User: How does a binder grip a surface where hydrophobic side chains lie among flexible, charged lysines? The target is the autoproteolytic subunit of translesion error-prone DNA polymerase V from Pontibacter.

Target sequence: MILETVMRNINGTVFGKAYFPDMQDATEFALFGDKVACGFPSPAADYIEETINLNRHLIRNPSSTYFIKASGESMQEASIRDTDLLIVDKSIKVKNGYPIVCWLNGGFTIKTYRKEKDKVYLEPANPSYQKIELTEGMDFTFWGVVSYSIHNCLPSLP

Starting nanobody: QVQLVESGGGSVQAGGSLRLSCAASGYTSILLAMGWFRQAPGKEREGVAALNLVNGRTYYADSVKGRFTVSLDNAKNTVYLQMNSLKPEDTALYYCAASLLQPDDELDPDEYDYWGQGTQVTVSA

Predicted complex (target, then binder):
């Protein structure tokens, strides 16, 4: 079952779609037992030693986890690209350098969380964008840590 | 800029109860954890109880489990510490603290960024 919910700002205004995990699917897929070497073919690449259920692999705390699509290029150097599918977990303890989803001044955004002494910064992972110091008056709410970004490596047609 | 103000301390006989309050003001939406710490004369400051402000989970030192309860009133930006079955060993200056990061060890005072001035709790035998 695919669960759909709508992310809301403080005033209840609807801004987009978030998806919740459906943990009933027990399907397992093949997983190579060894890492595949980039550059040379690996003899172990032909040998399947393990299986994986993607929900169990990617989702530690289903009740605190949701999925969103990334938009824009401000997080490119953190390996989060436009249209990536993000796995966001509100139960992950935020640390310096973690990408987070947050509400900021009327919109949801994805930034790197940075604390320096008693100041908090929201940093883009793109040198074309400016970091933001969180100061009183800004409407900030933490919405979870991005644990995975799933990037579609295939080009799309117009 | 976050300010923390503790209240509710005082003197009580062993077996009694007290409720401490910590009112947070200023830019409180950036806080991710809050906790209660205590320091007796000649001892190091130690964690008592803490609350993850994101998911509401609570954490307690072994010495207070079952006797103390931490809770949050979001409407008032106030964290409480209900202290029951108090012992003379609980006598200390109690501090409220808040963190801009979620601590790895919620009872480690070194992981907290803002501190109140403290409120004295004295438990007589």

Advisor: It must cover nonpolar atoms without burying unpaired charges. Every structure and binding effect here is computed, not measured. Numbering is sequential along each chain rather than by an antibody scheme. Each variant is built from and compared with the reference, the best design so far.

User: True or false: Y27->H + S29->N binds less tightly than the starting design.

Advisor: True, it is predicted to bind less tightly. In CDR1, Y27 lies against target L134, T135, E136 and M138, and both Y27 and S29 hydrogen-bond to target backbone. Histidine and asparagine may miss that geometry, though the variant's placement is uncertain.

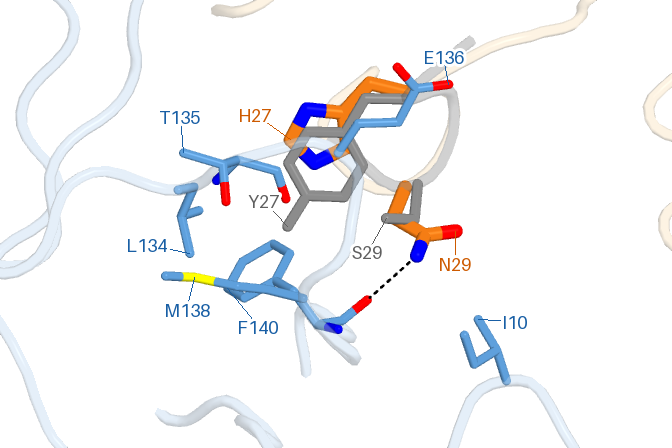
Y27->H + S29->N near target T135, M138 and F140, with old side chains gray, new ones orange and target residues blue. In every panel, a dashed line is a polar contact in that particular model; some don't hold up in repeat predictions, and the text doesn't count them.

User: What is the expected outcome of S29->K + L32->K + D113->S + Y114->K?

Advisor: Probably much weaker binding. Binder L32 normally covers target V94 and F142, while binder D113 pairs with target K115. No reliable structure emerges, but adding three lysines and removing an acid plausibly repels this lysine-rich surface.

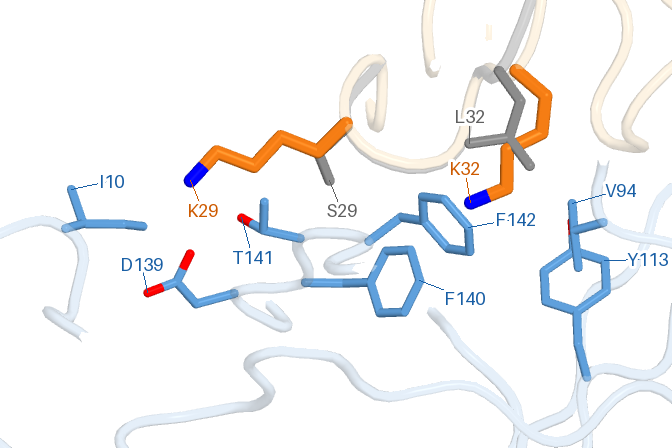
L32->K and S29->K, overlaid on the reference pose near target V94, F140 and F142.

User: My colleague thinks Y27->T + P103->W + D104->E + Y114->F binds more poorly. Does it?

Advisor: Yes, far more poorly in the prediction. The new contacts are uncertain. Threonine offers less surface than Y27, and phenylalanine lacks the hydroxyl that presumably links binder Y114 to the backbone of target D118.

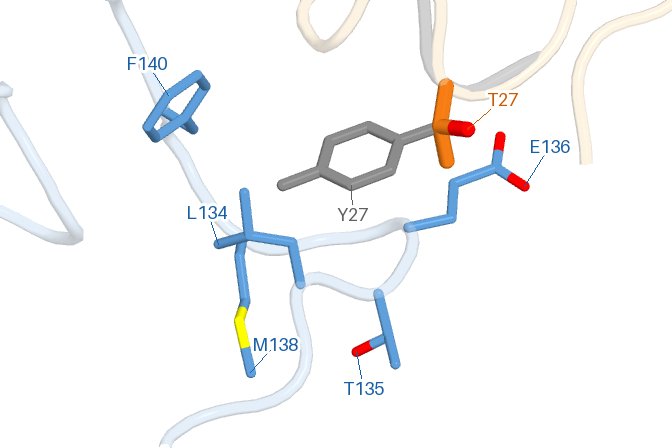
Y27->T, overlaid on the reference pose near target L134 and M138.

User: Is the effect of G26->Y + L101->Q + Q102->L + D113->Y on affinity positive, negative or null?

Advisor: Strongly negative, as computed. In CDR3, L101 nestles among target V94, K95, Y113 and K115. Glutamine is less hydrophobic, and tyrosine cannot replace the salt bridge of binder D113. Without a dependable complex, both remain possible causes.

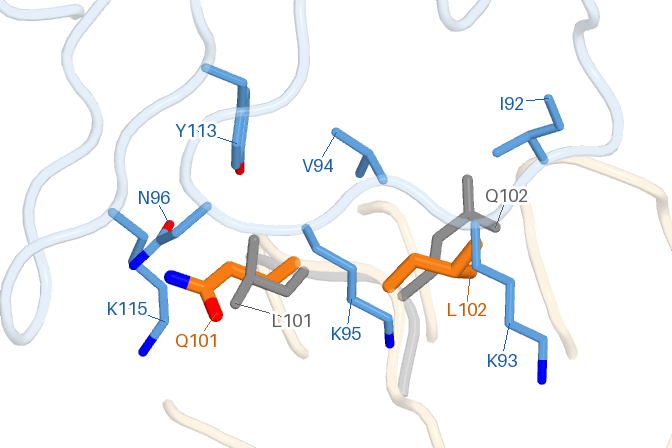
L101->Q and Q102->L, overlaid on the reference pose near target K93, K95 and Y113.

User: Any binding benefit from G26->R + P103->Y?

Advisor: None, it is a large predicted liability. Binder G26 only grazes target E136, while the backbone of binder P103 hydrogen-bonds to target K93. Replacing glycine and proline could reshape both loops, although their new positions are unresolved.

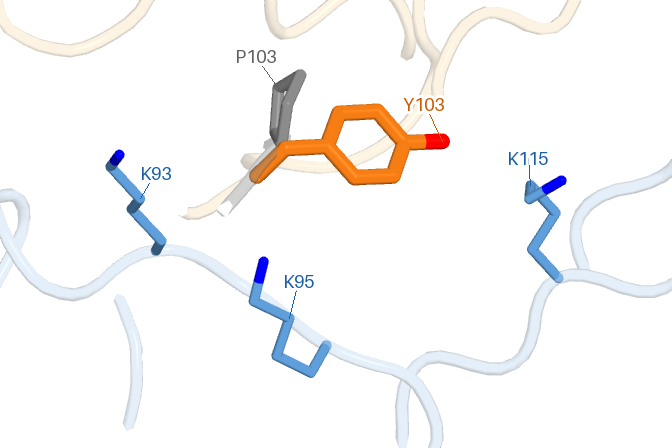
P103->Y, overlaid on the reference pose near target K93 and K95.

User: Does L101->S + P103->V make the binder stick better?

Advisor: No, predicted binding is much worse. The model finds no convincing fit. Serine is probably too short to cover target Y113 and K115 as leucine does, and valine relaxes proline's constraint on CDR3.

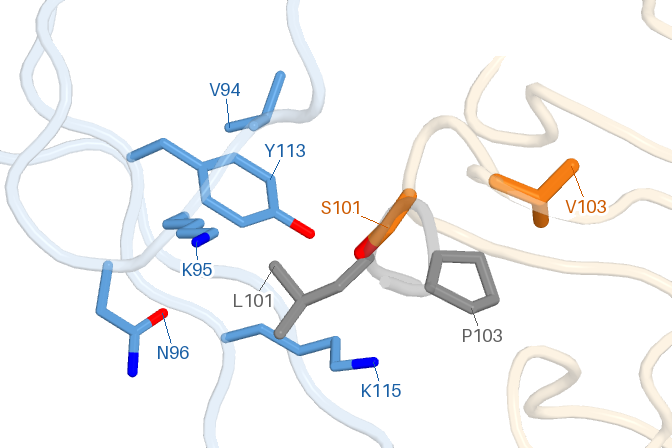
L101->S + P103->V near target K95, Y113 and K115.

User: True or false: Y27->L + Y59->G binds less tightly than the reference.

Advisor: True, by a wide predicted margin. Leucine cannot make tyrosine's hydrogen bonds to target T135 and M138. Y59 in CDR2 merely brushes target K93, but glycine might loosen the nanobody itself. The uncertain structure cannot separate these effects.

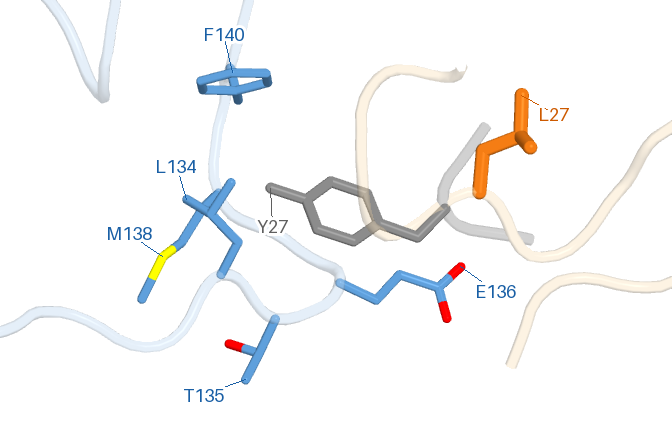
Y27->L, overlaid on the reference pose near target T135 and M138.

User: What should I expect from L101->W + Y114->L?

Advisor: Diminished binding is predicted. Tryptophan may crowd the space between target K95, Y113 and K115, and leucine has no hydroxyl to offer the backbone of target D118. Neither new side chain is placed reliably.

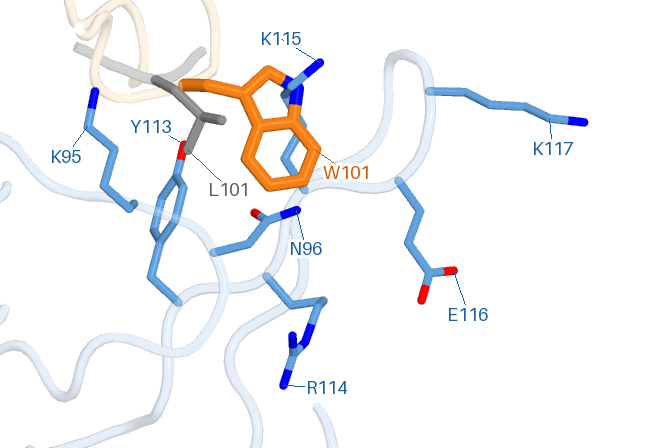
L101->W, overlaid on the reference pose near target K95, Y113 and K115.

User: My colleague suspects G26->A + V54->L weakens binding. Do you agree?

Advisor: Yes, the computed loss is large. V54 in CDR2 rests against target K90 and F142. Leucine might overfill that spot, but with no trustworthy geometry, the contacts do not explain so large a drop.

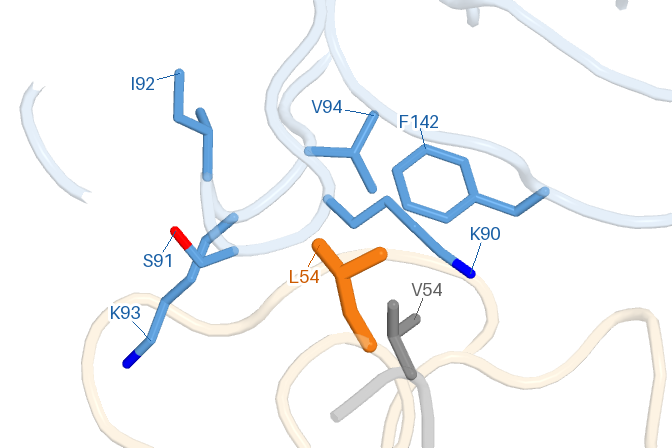
V54->L, overlaid on the reference pose near target K90 and F142.

User: Is S29->M + L32->V + Q102->M + D104->E positive, negative or null for affinity?

Advisor: Sharply negative in the prediction. Methionine lacks the hydroxyl that binder S29 offers target F140, valine may fall short of target V94 and F142, and glutamate could misalign the salt bridge to target K95. These are inferences from the reference alone.

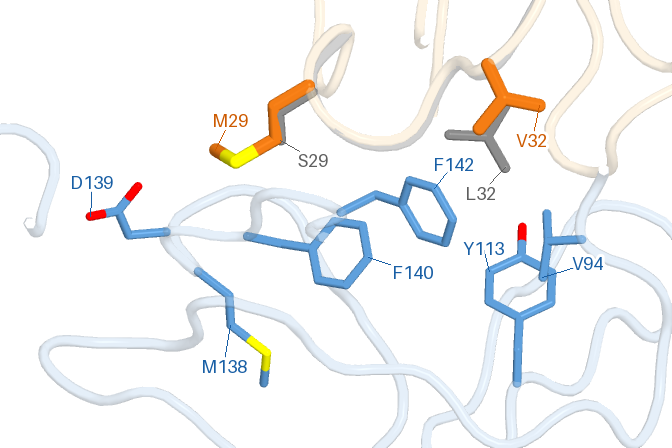
S29->M and L32->V, overlaid on the reference pose near target V94, F140 and F142.

User: Any benefit from Y27->N + D113->N?

Advisor: None, modelled binding falls steeply. Where this variant sits is unclear, but the first asparagine offers less nonpolar surface to target L134, and the second removes the charge facing target K115.

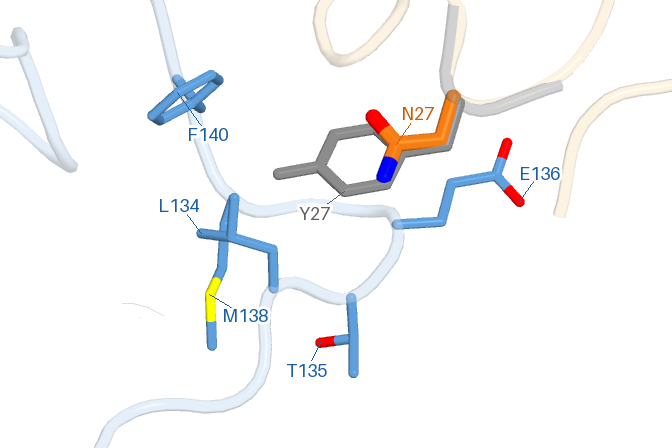
Y27->N, overlaid on the reference pose near target L134 and E136.

User: Does Y27->E + I30->V + L101->F + E106->D tighten the grip?

Advisor: No, it is predicted to loosen it greatly. Glutamate might repel target E136, while shortening binder I30 and E106 could withdraw them from target L134 and K93, respectively. No well-defined complex confirms this.

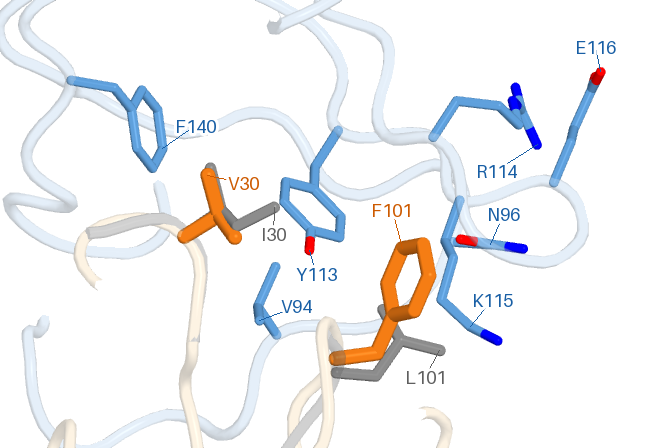
L101->F and I30->V, overlaid on the reference pose near target Y113, K115 and F140.

User: True or false: L32->F + Q102->G binds less tightly than the reference.

Advisor: False, it is predicted to bind far more tightly and becomes the reference. Binder F32 keeps leucine's contacts with target V94 and F142 and also reaches target Y113, suggesting that its ring fills this partly aromatic patch better.

Binder G102 gives up glutamine's packing against target K93, keeps the backbone hydrogen bond to target K95 and adds a backbone-to-backbone bond with target V94. Glycine's flexibility may let the chains align. Neither substitution is tested alone here, so the gain belongs to the pair.

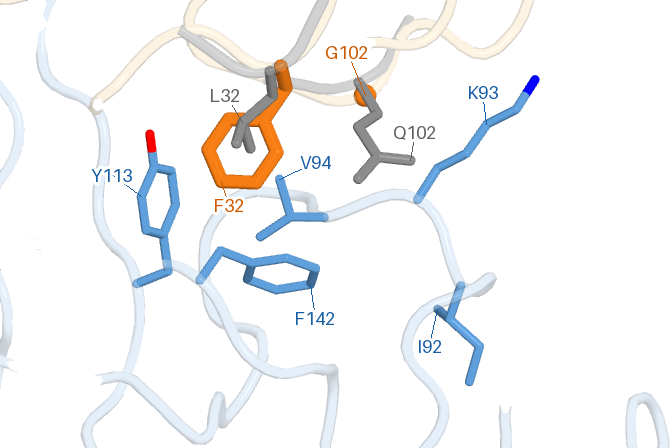
L32->F + Q102->G near target K93, V94, Y113 and F142.

User: What is the expected outcome of I30->L + V54->T + L101->Y + G102->Y?

Advisor: Probably far weaker binding than the new reference. Replacing binder G102 may disrupt its backbone pairing with target V94, and threonine brings a polar group toward target F142. The modelled arrangement is too doubtful to tell.

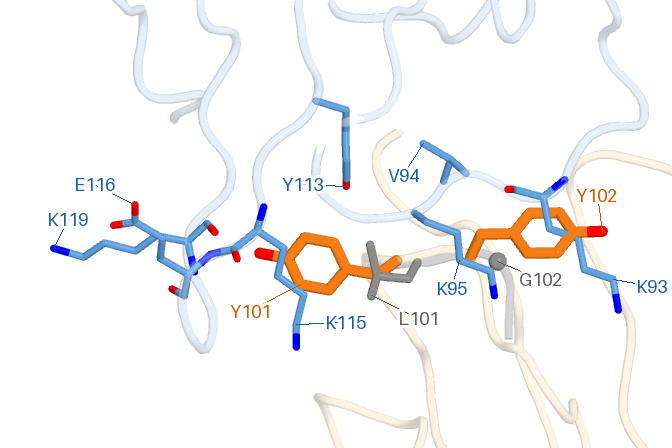
L101->Y and G102->Y, overlaid on the reference pose near target V94, K95 and K115.

User: My colleague expects poorer binding from Y27->L + N52->D + L100->I + L101->E. Is that so?

Advisor: No, predicted binding is stronger, and all four substitutions join the reference. Binder E101 loses leucine's contact with target Y113 but still lies along target K95 and K115, adding a salt bridge to K115 and a hydrogen bond to the backbone of target N96. Glutamate plausibly suits both the carbon chain and the charged tip of lysine.

Binder I100 preserves the packing against target K115, D118 and V120, and binder D52 just skims target K93. Binder L27 still covers target L134, T135 and E136, without tyrosine's hydrogen bonds or its contact with target M138. Elsewhere, binder Q1 gains a hydrogen bond to target E133, while binder S29 and I30 settle against target F140 and V120, respectively. No single substitution can take the credit.

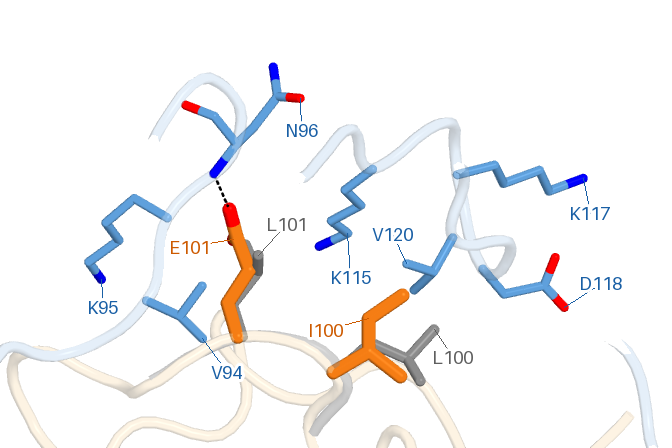
L100->I and L101->E near target K95, N96, K115 and V120.

User: Is the effect of L27->Y + F32->L positive, negative or null?

Advisor: Strongly negative, as predicted, so the reference stays. Binder Y27 regains its hydrogen bonds and binder V54 meets target K90, but L32 in the binder no longer reaches target Y113. The recent gains at binder Q1, S29 and I30 also vanish. Extra hydrogen bonds apparently need not offset lost packing, though the two reversions are not separated.

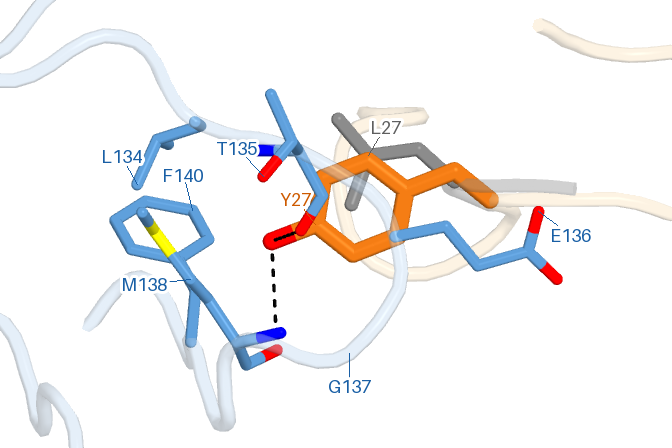
L27->Y near target L134, T135, E136 and M138.

User: Which design is best overall?

Advisor: The one carrying Y27->L + L32->F + N52->D + L100->I + L101->E + Q102->G. It is predicted to bind far better than the start, with moderate confidence in its interface.

Final sequence: QVQLVESGGGSVQAGGSLRLSCAASGLTSILFAMGWFRQAPGKEREGVAALDLVNGRTYYADSVKGRFTVSLDNAKNTVYLQMNSLKPEDTALYYCAASIEGPDDELDPDEYDYWGQGTQVTVSA

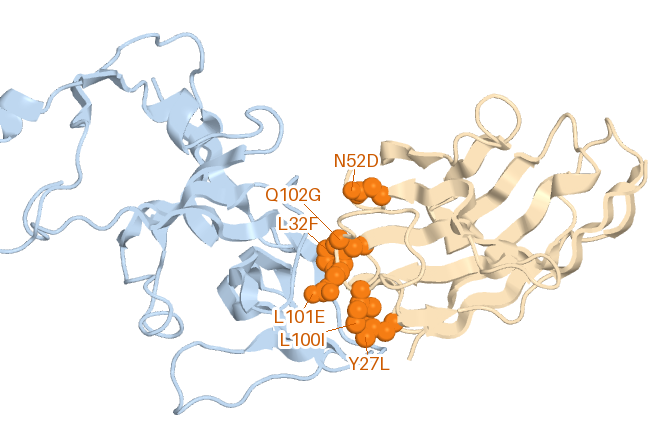
The final complex, with the target pale blue, the binder pale orange and side chains that differ from the start as orange spheres.

User: What does this target want from a binder?

Advisor: The predictions favor an aromatic ring at binder position 32 against target V94, Y113 and F142, supported by aliphatic side chains at binder positions 27, 30, 54 and 100. In CDR3, they favor G102 and P103, whose backbones bond to target residues 93 to 95, and Y114 facing target D118. Binder acids meet the target's lysines: E101 and D113 pair with K115, D104 and E111 with K95, and E106 with K93.

Because substitutions come in groups, warnings about single positions are tentative. The predictions disfavor combinations that add positive charge, remove the acid at binder position 113, shrink residue 32, or replace binder G26, S29, V54 or P103.